A helical surface with acidic and nonpolar side chains side by side poses a problem for any binder, which must cover the greasy parts without leaving the neighboring charges stranded away from water. Here the surface belonged to a syntaxin 6/10/61 N-terminal domain-containing protein from Ciona intestinalis, and the binder was a nanobody. All structures and outcomes were computed, and none was measured in an assay.

Target sequence: MSVEDPFFVVKSEVEKSINNCRELHSRWRDMLNETKSMKRGDYDKVSNDLRNGLRSIEWDLEDLDETIGIVECNPAKFRIDGSELSARRDFISATRNRIVEMKNELNDPQAKAKADKLLRNNLLQNGLNHKKDKDRYSRLHIANENENNAFIDDH

Starting nanobody: QVQLVESGGGSVQAGGSLRLSCAASGNTSSIGIMGWFRQAPGKEREGVAALRTSSGRTYYADSVKGRFTVSLDNAKNTVYLQMNSLKPEDTALYYCAARDWAFRLLWKNKDYYNYWGQGTQVTVSA

Predicted structure:
């Protein structure tokens, strides 16, 4: 657990990051399921923070997975027994599964349609009470931050 | 065993440019990331930039983003640091470092690199 085996340092940071993503995911669900309308700024912050967090964890898991290959190619150098190596693989796999689940919910067309409706409801409510600035809310997150997830294979 | 040799340091006026080189030799196929660090007098060595050798992905400290560019010539096993718009605050001894695998979270952590060059001095005058 010294400087020569940073696996545990990175694992600890990934555990913190996945917990933060679970909190953001819960807030994201609550916004979609428990509100009649929502502000674009609030929704965009939560959804973007979650998407960025998940992407960062994916990159870190790729880094951790590469260390598995290094250890397997030179096991005498690293002195990691088979049960520890298996535990490392299990952590990576379990964390990937959690990420995939959250990504699938975020990318669900029904979730997008619901979000759009709640955002439109906020614009309609503002339109009844405010006559000047209704259009600026509709421009948020038109950019495809990860169309086709072209950087998924960040080899 | 990997050996790293830096070159390209020197003196330049503020606003100028320098290009540092780090030639790697030995078992270079084992290198996963190459980084640049710097140390000003009385300060701790800090991460400046790094490059993953497999993908070419780069990382930069906020203080140098937009001014410095790290790149790799695989044929020569040489990493470069192009330093533009230099400031007196960039004055430091610049070190090349390497590690066998890249960790995005650890790219600027000096303790996780296990091969180091001797350093090359960069001096930026006002």
């Amino acid at each position: 657990m010294s400087v020569e085996d940073p696996f545990f340092v990175v694992k600890s940071e990934v555990e913190k990051s996945i917990n933060n993503c679970r909190e953001l995911h819960s807030r994201w669900r609550d916004m979609l399921n428990e509100t009649k309308s929502m502000k674009r700024g609030d929704y965009d912050k939560v959804s973007n923070d979650l998407r960025n967090g998940l992407r960062s964890i994916e990159w870190d898991l790729e880094d951790l997975d590469e260390t598995i290959g290094i250890v397997e190619c030179n096991p005498a150098k690293f002195r990691i027994d088979g049960s520890e190596l298996s535990a490392r693989r299990d952590f990576i796999s379990a964390t990937r599964n959690r990420i995939v689940e959250m990504k699938n919910e975020l990318n669900d067309p029904q979730a997008k349609a619901k979000a759009d409706k709640l955002l439109r409801n906020n614009l309609l409510q503002n339109g009844l009470n405010h006559k000047k600035d209704k259009d600026r809310y509709s421009r948020l997150h038109i950019a495809n931050e990860n169309e086709n997830n072209a950087f998924i294979d960040d080899h | 065993q990997v050996q790293l040799v830096e070159s390209g340091g020197g003196s330049v006026q503020a606003g100028g440019s320098l290009r540092l080189s780090c030639a790697a030799s030995g078992n270079t196929s084992s290198i996963g990331i190459m980084g640049w660090f710097r140390q000003a007098p009385g300060k701790e060595r800090e991460g400046v930039a790094a490059l993953r050798t497999s993908s070419g992905r780069t990382y930069y400290a906020d203080s140098v983003k937009g001014r410095f560019t790290v790149s790799l010539d695989n044929a020569k096993n040489t990493v470069y640091l192009q330093m533009n718009s230099l400031k007196p605050e960039d004055t430091a001894l610049y070190y090349c470092a390497a590690r066998d695998w890249a960790f995005r979270l650890l790219w600027k952590n000096k303790d996780y690199y296990n091969y180091w060059g001797q350093g090359t001095q960069v001096t930026v005058s006002a």

Numbering ran sequentially along each chain, not by an antibody scheme. The nanobody met the site with CDR2 and CDR3. Each design was made from, and compared with, the best so far, called the template.

The first design swapped L to N at position 105, where the CDR3 leucine had rested against the target's E13 and D60. The modelled interface deteriorated sharply, and no reliable pose emerged. Even between acidic residues, the leucine's nonpolar surface probably mattered.

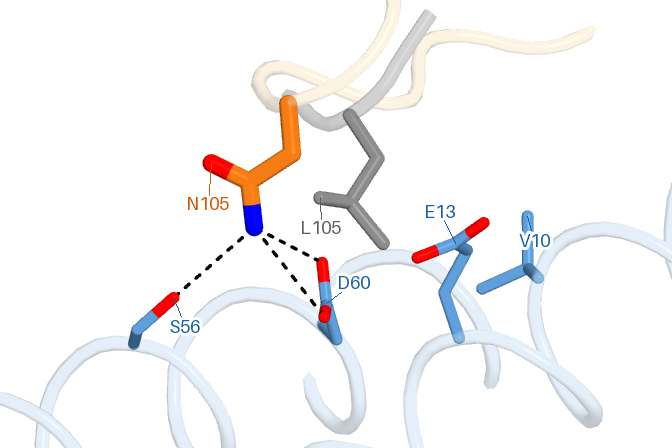
L to N at position 105 near target V10, E13, S56 and D60, with the old side chain gray, the new one orange and target residues blue. In every panel, a dashed line is a polar contact in that particular model; only those that persist from model to model count as bonds in the text.

Next came S to I at position 54, L to D at 106 and Y to L at 112. The serine had no steady partner, the leucine covered target P6 and V10, and the tyrosine met P6. The calculation strongly disfavored the set and could not place the binder with confidence. A carboxylate on that nonpolar patch was a plausible cause.

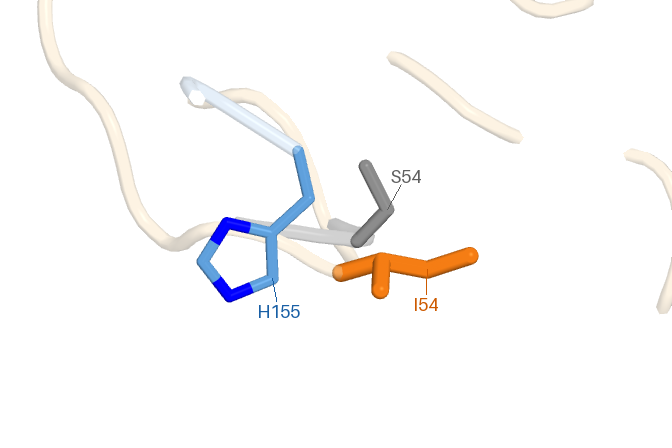
S to I at position 54, laid onto the earlier pose, with target H155.

Another design combined R to Y at position 52, R to M at 57 and F to H at 103. These residues had, respectively, formed salt bridges with target D63 and E66, leaned on W59, and nestled among P6, V10, D63, L64 and T67. The modelled interface deteriorated greatly, leaving no dependable pose. Either the lost charges or the more polar ring could have been responsible.

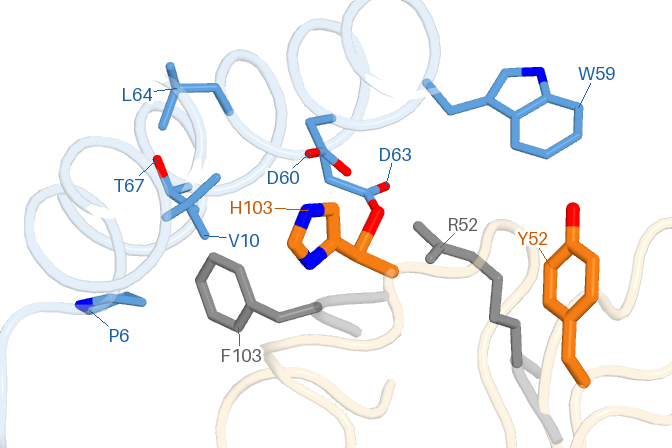
F to H at position 103 and R to Y at 52, with target P6, V10, W59, D63 and L64.

R to Y at position 99 and D to E at 111, both at residues grazing the target's N-terminus, accompanied R to N at 104. That arginine had lain against target S56 and W59 and paired with D60. The calculation disfavored this design. Binder N104 kept only a backbone hydrogen bond to D63, so the missing salt bridge was a likely cost.

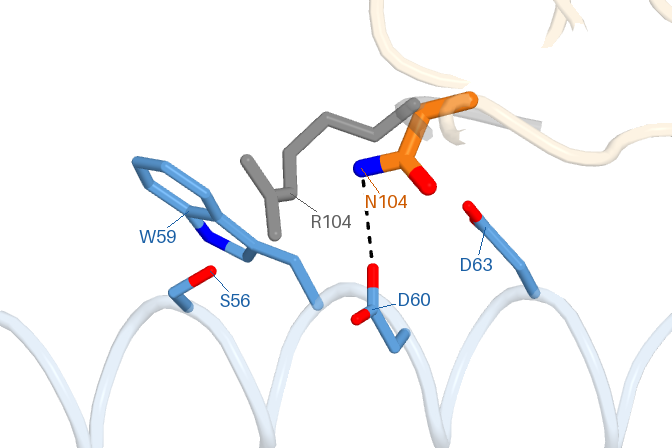
R to N at position 104, with target S56, W59, D60 and D63.

A lone swap, R to K at position 52, altered the CDR2 partner of target D63 and E66. The modelled interface improved, and this became the template. Lysine kept both salt bridges, while binder R57 gained one with target E62 and binder W101 reached target D5. The smaller charged group may have let its neighbors settle.

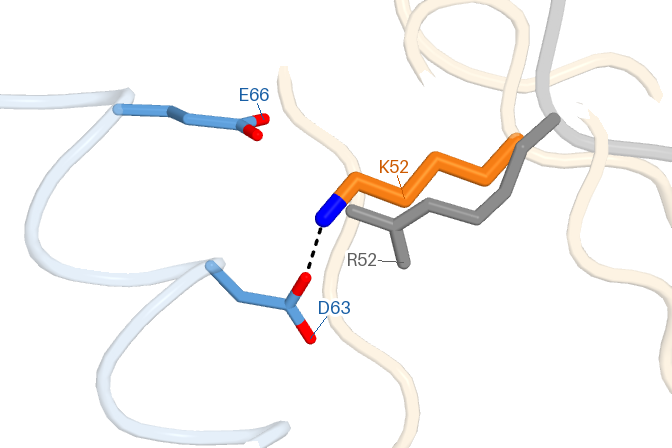
R to K at position 52, with target D63 and E66.

The following design took R to F at position 57, R to V at 104 and L to M at 106. The arginines had flanked target W59 and paired with E62 and D60, and the leucine had covered P6 and V10. It was heavily disfavored by the calculation. The pose shifted, bringing CDR1 to target N74 and K77, and the methionine met V9. Losing the salt bridges probably loosened the original arrangement.

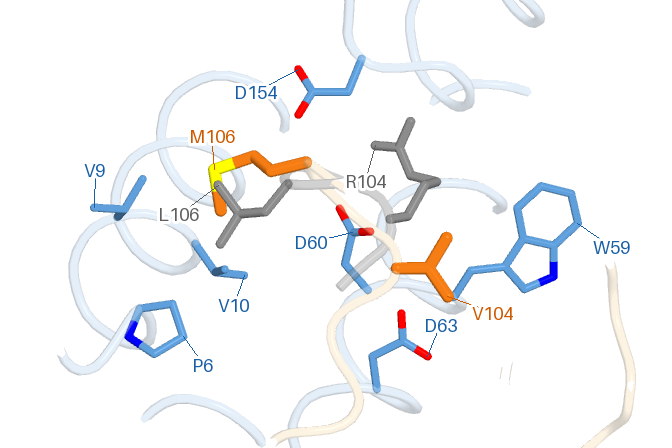
R to V at position 104 and L to M at 106, with target P6, V9, V10, W59 and D60.

K to R at position 52, the partner of target D63 and E66, was tried with D to S at 111, which brushed V3, and N to H at 114, which had no steady contact. The modelled interface deteriorated. Arginine kept the bridges, but binder R57 lost target W59 and E62, consistent with lysine suiting its neighbor better.

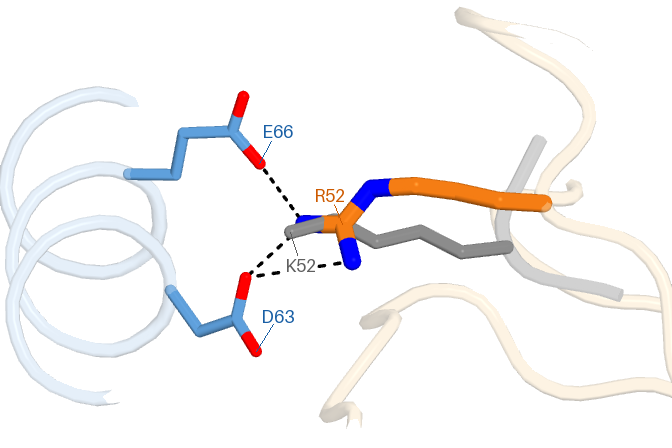
K to R at position 52, with target D63 and E66.

W to T at position 101 came with L to W at 106 and Y to W at 112. The original tryptophan had spread over target D5, P6, T67, I70, V71 and F78, and the other two residues shared P6. The calculation disfavored the result. Both new rings reached P6, but threonine only skimmed T67 and I70, probably leaving too much nonpolar surface uncovered.

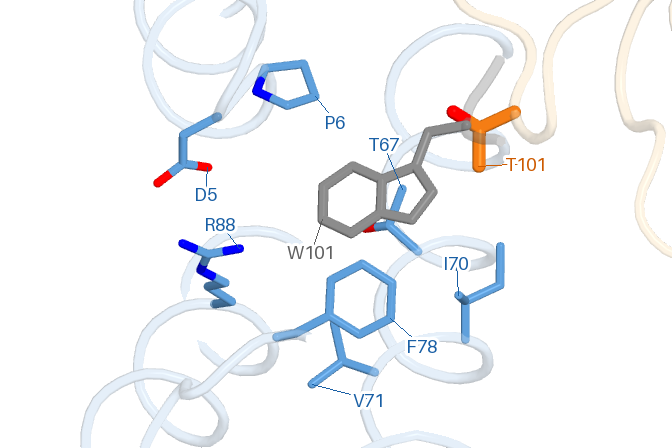
W to T at position 101, with target P6, T67, I70, V71 and F78.

K to R at position 52 returned alongside R to Q at 57 and L to Y at 105, at residues touching target D63 and E66, W59 and E62, and D60, respectively. A steep deterioration of the modelled interface followed, with no trustworthy pose. Changes at 52 and 105 had already proved costly, so no single cause stood out.

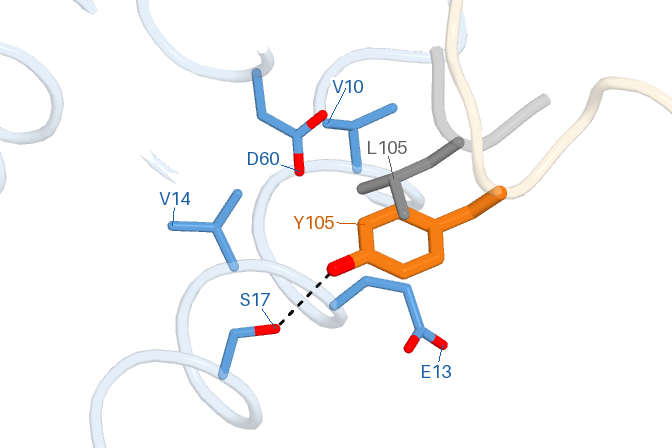
L to Y at position 105, with target V10, E13 and D60.

One design rewrote a stretch of CDR3: A to P at position 102, F to T at 103 and R to P at 104. The alanine had grazed target D63, the phenylalanine had filled the hollow between P6, V10 and L64, and the arginine had paired with D60. It was disfavored by the calculation. Binder P102 gained target E66, T67 and I70, but the other two met only D63, losses that apparently outweighed the gain.

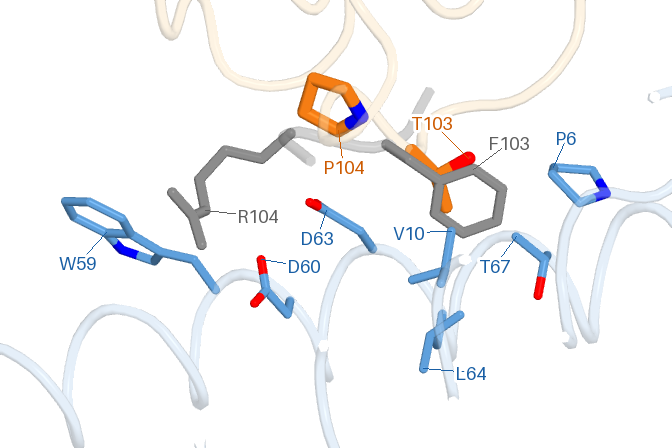
F to T at position 103 and R to P at 104, with target P6, V10, D60, D63 and L64.

F to L at position 103 was then made alone, in the hollow lined by target P6, V10, D63, L64 and T67. The modelled interface was essentially unchanged, and the template stayed. Leucine still met P6, V10 and D63, suggesting that an aromatic ring was dispensable.

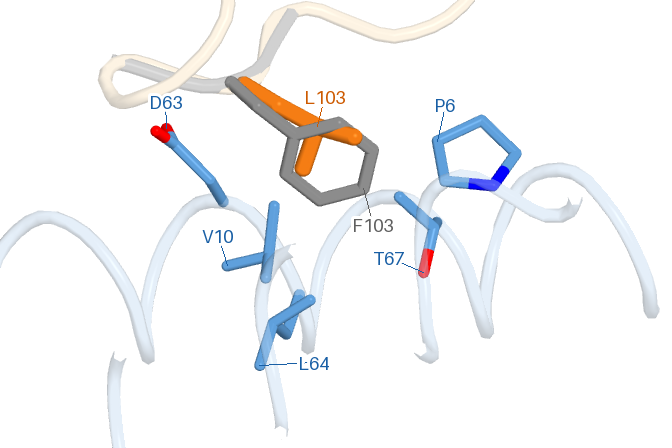
F to L at position 103, with target P6, V10, D63, L64 and T67.

That swap was repeated with A to P at position 102, beside target D63, and R to Y at 99, where arginine had hydrogen-bonded to the backbone of target V3 and E4. The calculation favored the trio, which became the template. Tyrosine only brushed P6, whereas proline lay against E66, T67 and I70. Added contact and a stiffer loop may have helped, although proline was never tested alone.

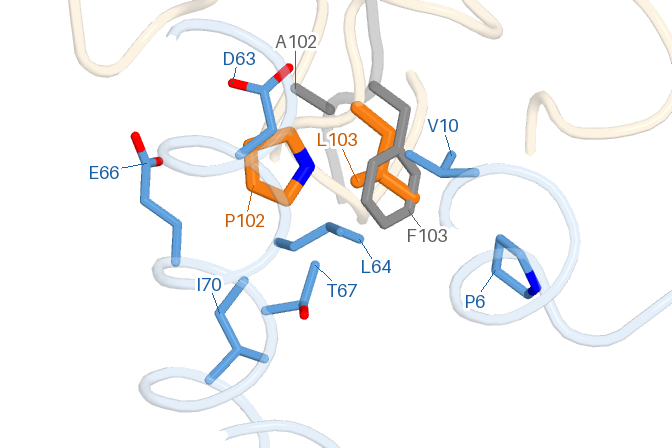
F to L at position 103 and A to P at 102, with target P6, V10, E66, T67 and I70.

K to N at position 52, W to L at 101 and R to E at 104 replaced the partners of target D63 and E66, the patch around I70, and D60. The modelled interface deteriorated. Asparagine made no salt bridge, leucine missed P6 and V71, and glutamate sat close to the like-charged D63. Each could have contributed.

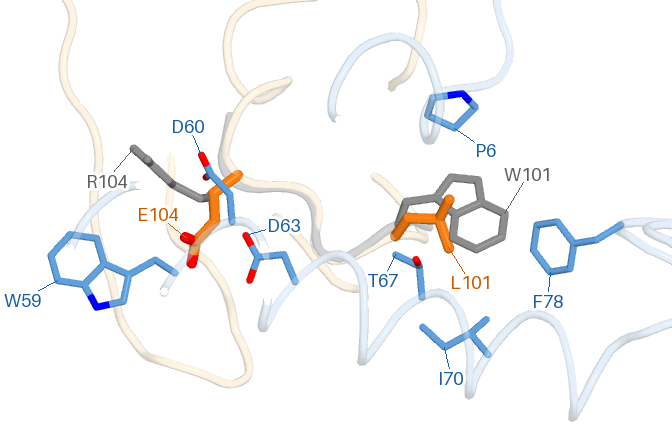
W to L at position 101 and R to E at 104, with target P6, D60, D63, I70 and F78.

The next swaps were S to N at position 54, by now hydrogen-bonded to target E66, L to F at 106, over P6 and V10, and D to F at 111, near V3. The calculation disfavored them. Binder F106 added target V9, but binder Y112 lost P6 and the bond to E66 disappeared, so extra bulk seemed to bring no net benefit.

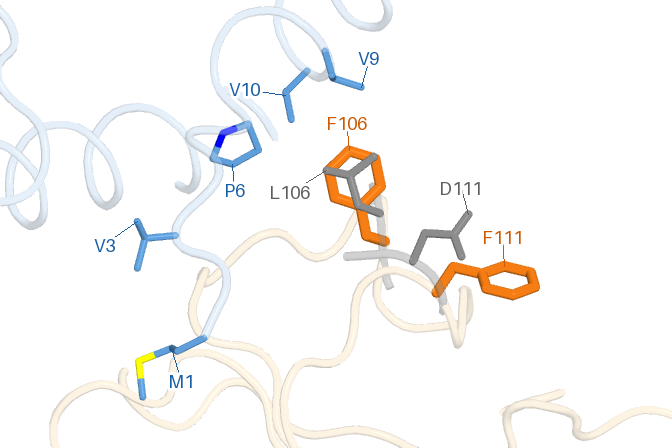
L to F at position 106 and D to F at 111, with target V3, P6, V9 and V10.

L to K at position 103 changed only the residue touching target P6, V10, D63 and T67. The modelled interface deteriorated severely, and no credible pose was found. Despite the nearby acid, burying a charge in this largely nonpolar hollow was probably too costly.

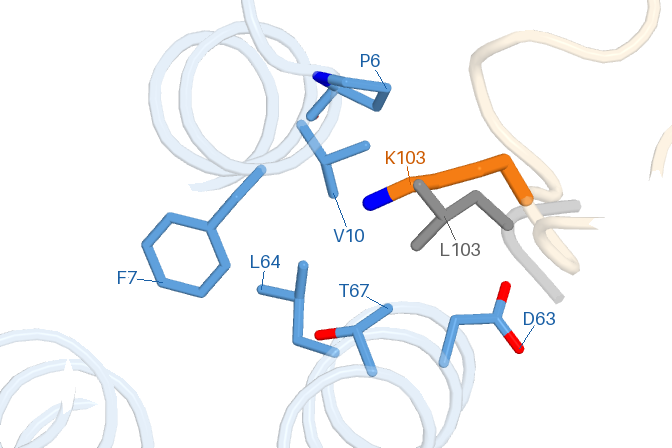
L to K at position 103, with target P6, V10, D63, L64 and T67.

L to I at position 103, in the same hollow, was joined by K to R at 52 and S to L at 54, both partners of target E66. This design was strongly disfavored by the calculation. Isoleucine missed T67, binder L54 made no steady contact, and binder R57 again lost target E62. These modest changes did not fully explain so large a drop.

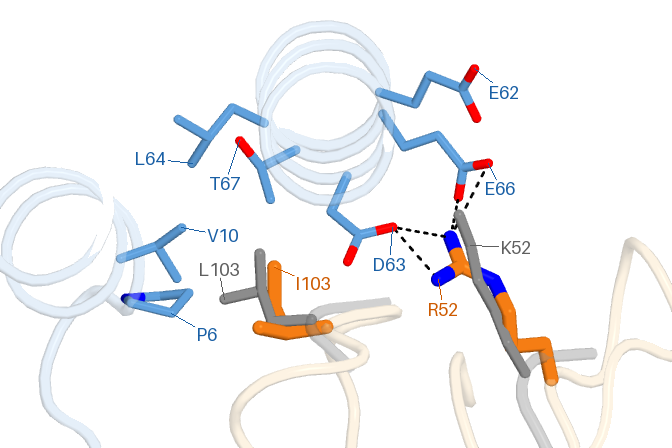
L to I at position 103 and K to R at 52, with target P6, V10, E62, D63 and E66.

S to Y at position 54, P to H at 102 and L to R at 105 altered residues touching target E66, the stretch from E66 to I70, and V10 and E13, respectively. The modelled interface deteriorated drastically, with no convincing pose. Crowding was a possible cause, since all three side chains grew.

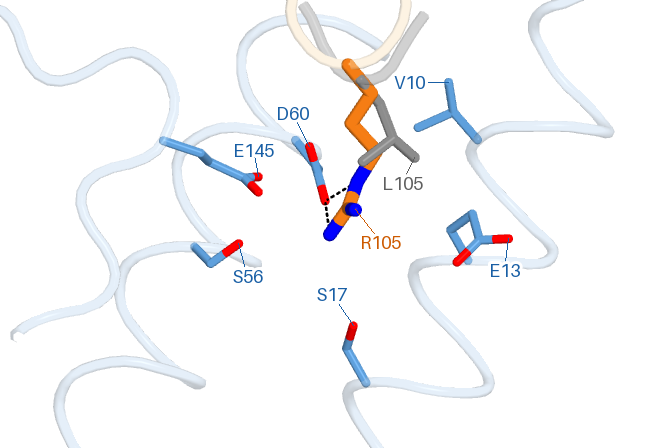
L to R at position 105, with target V10, E13 and D60.

I to L at position 31 in CDR1, which had no steady contact, came with Y to M at 99 and D to I at 100, which grazed target P6 and I70. The calculation favored this design, making it the template. Binder I100 lightly touched target I70 and F78, and the other two had no steady partner. Removing a carboxylate beside nonpolar surface may have helped, but the contacts explained little.

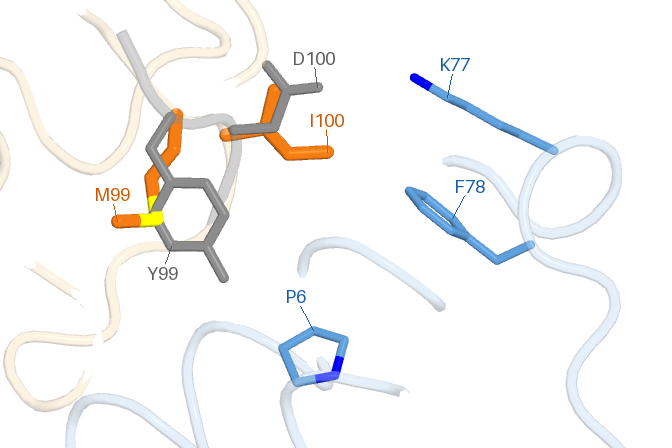
D to I at position 100 and Y to M at 99, with target P6, K77 and F78.

That design was the best overall, with a confidently predicted interface that the calculation favored far above the starting one.

Its sequence: QVQLVESGGGSVQAGGSLRLSCAASGNTSSLGIMGWFRQAPGKEREGVAALKTSSGRTYYADSVKGRFTVSLDNAKNTVYLQMNSLKPEDTALYYCAAMIWPLRLLWKNKDYYNYWGQGTQVTVSA

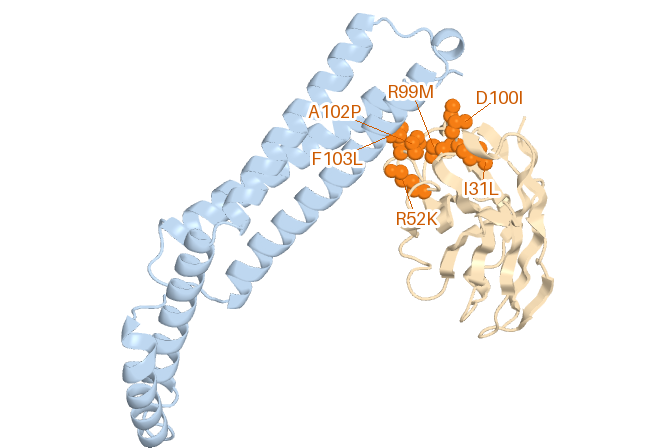
The final complex, with the target pale blue, the binder pale orange and side chains differing from the start as orange spheres.

The predictions favored a nonpolar CDR3 bordered by positive charge. Binder W101 covered the target's I70, V71 and F78, with P102 alongside. Position 103 accepted leucine or phenylalanine in the hollow by target P6, V10 and L64, while binder L105, L106 and Y112 extended the cover over V10 and P6. On the acidic side, binder K52, preferred over arginine, paired with target D63 and E66, R57 with E62, and R104 with D60, and S54 hydrogen-bonded to E66.

The clearest things to avoid were a charge at position 103 and a small polar residue at 105. Designs that removed the basic side chains at 52, 57 or 104, shrank W101, or replaced S54 or L106 were also disfavored, although that evidence came only from combined swaps.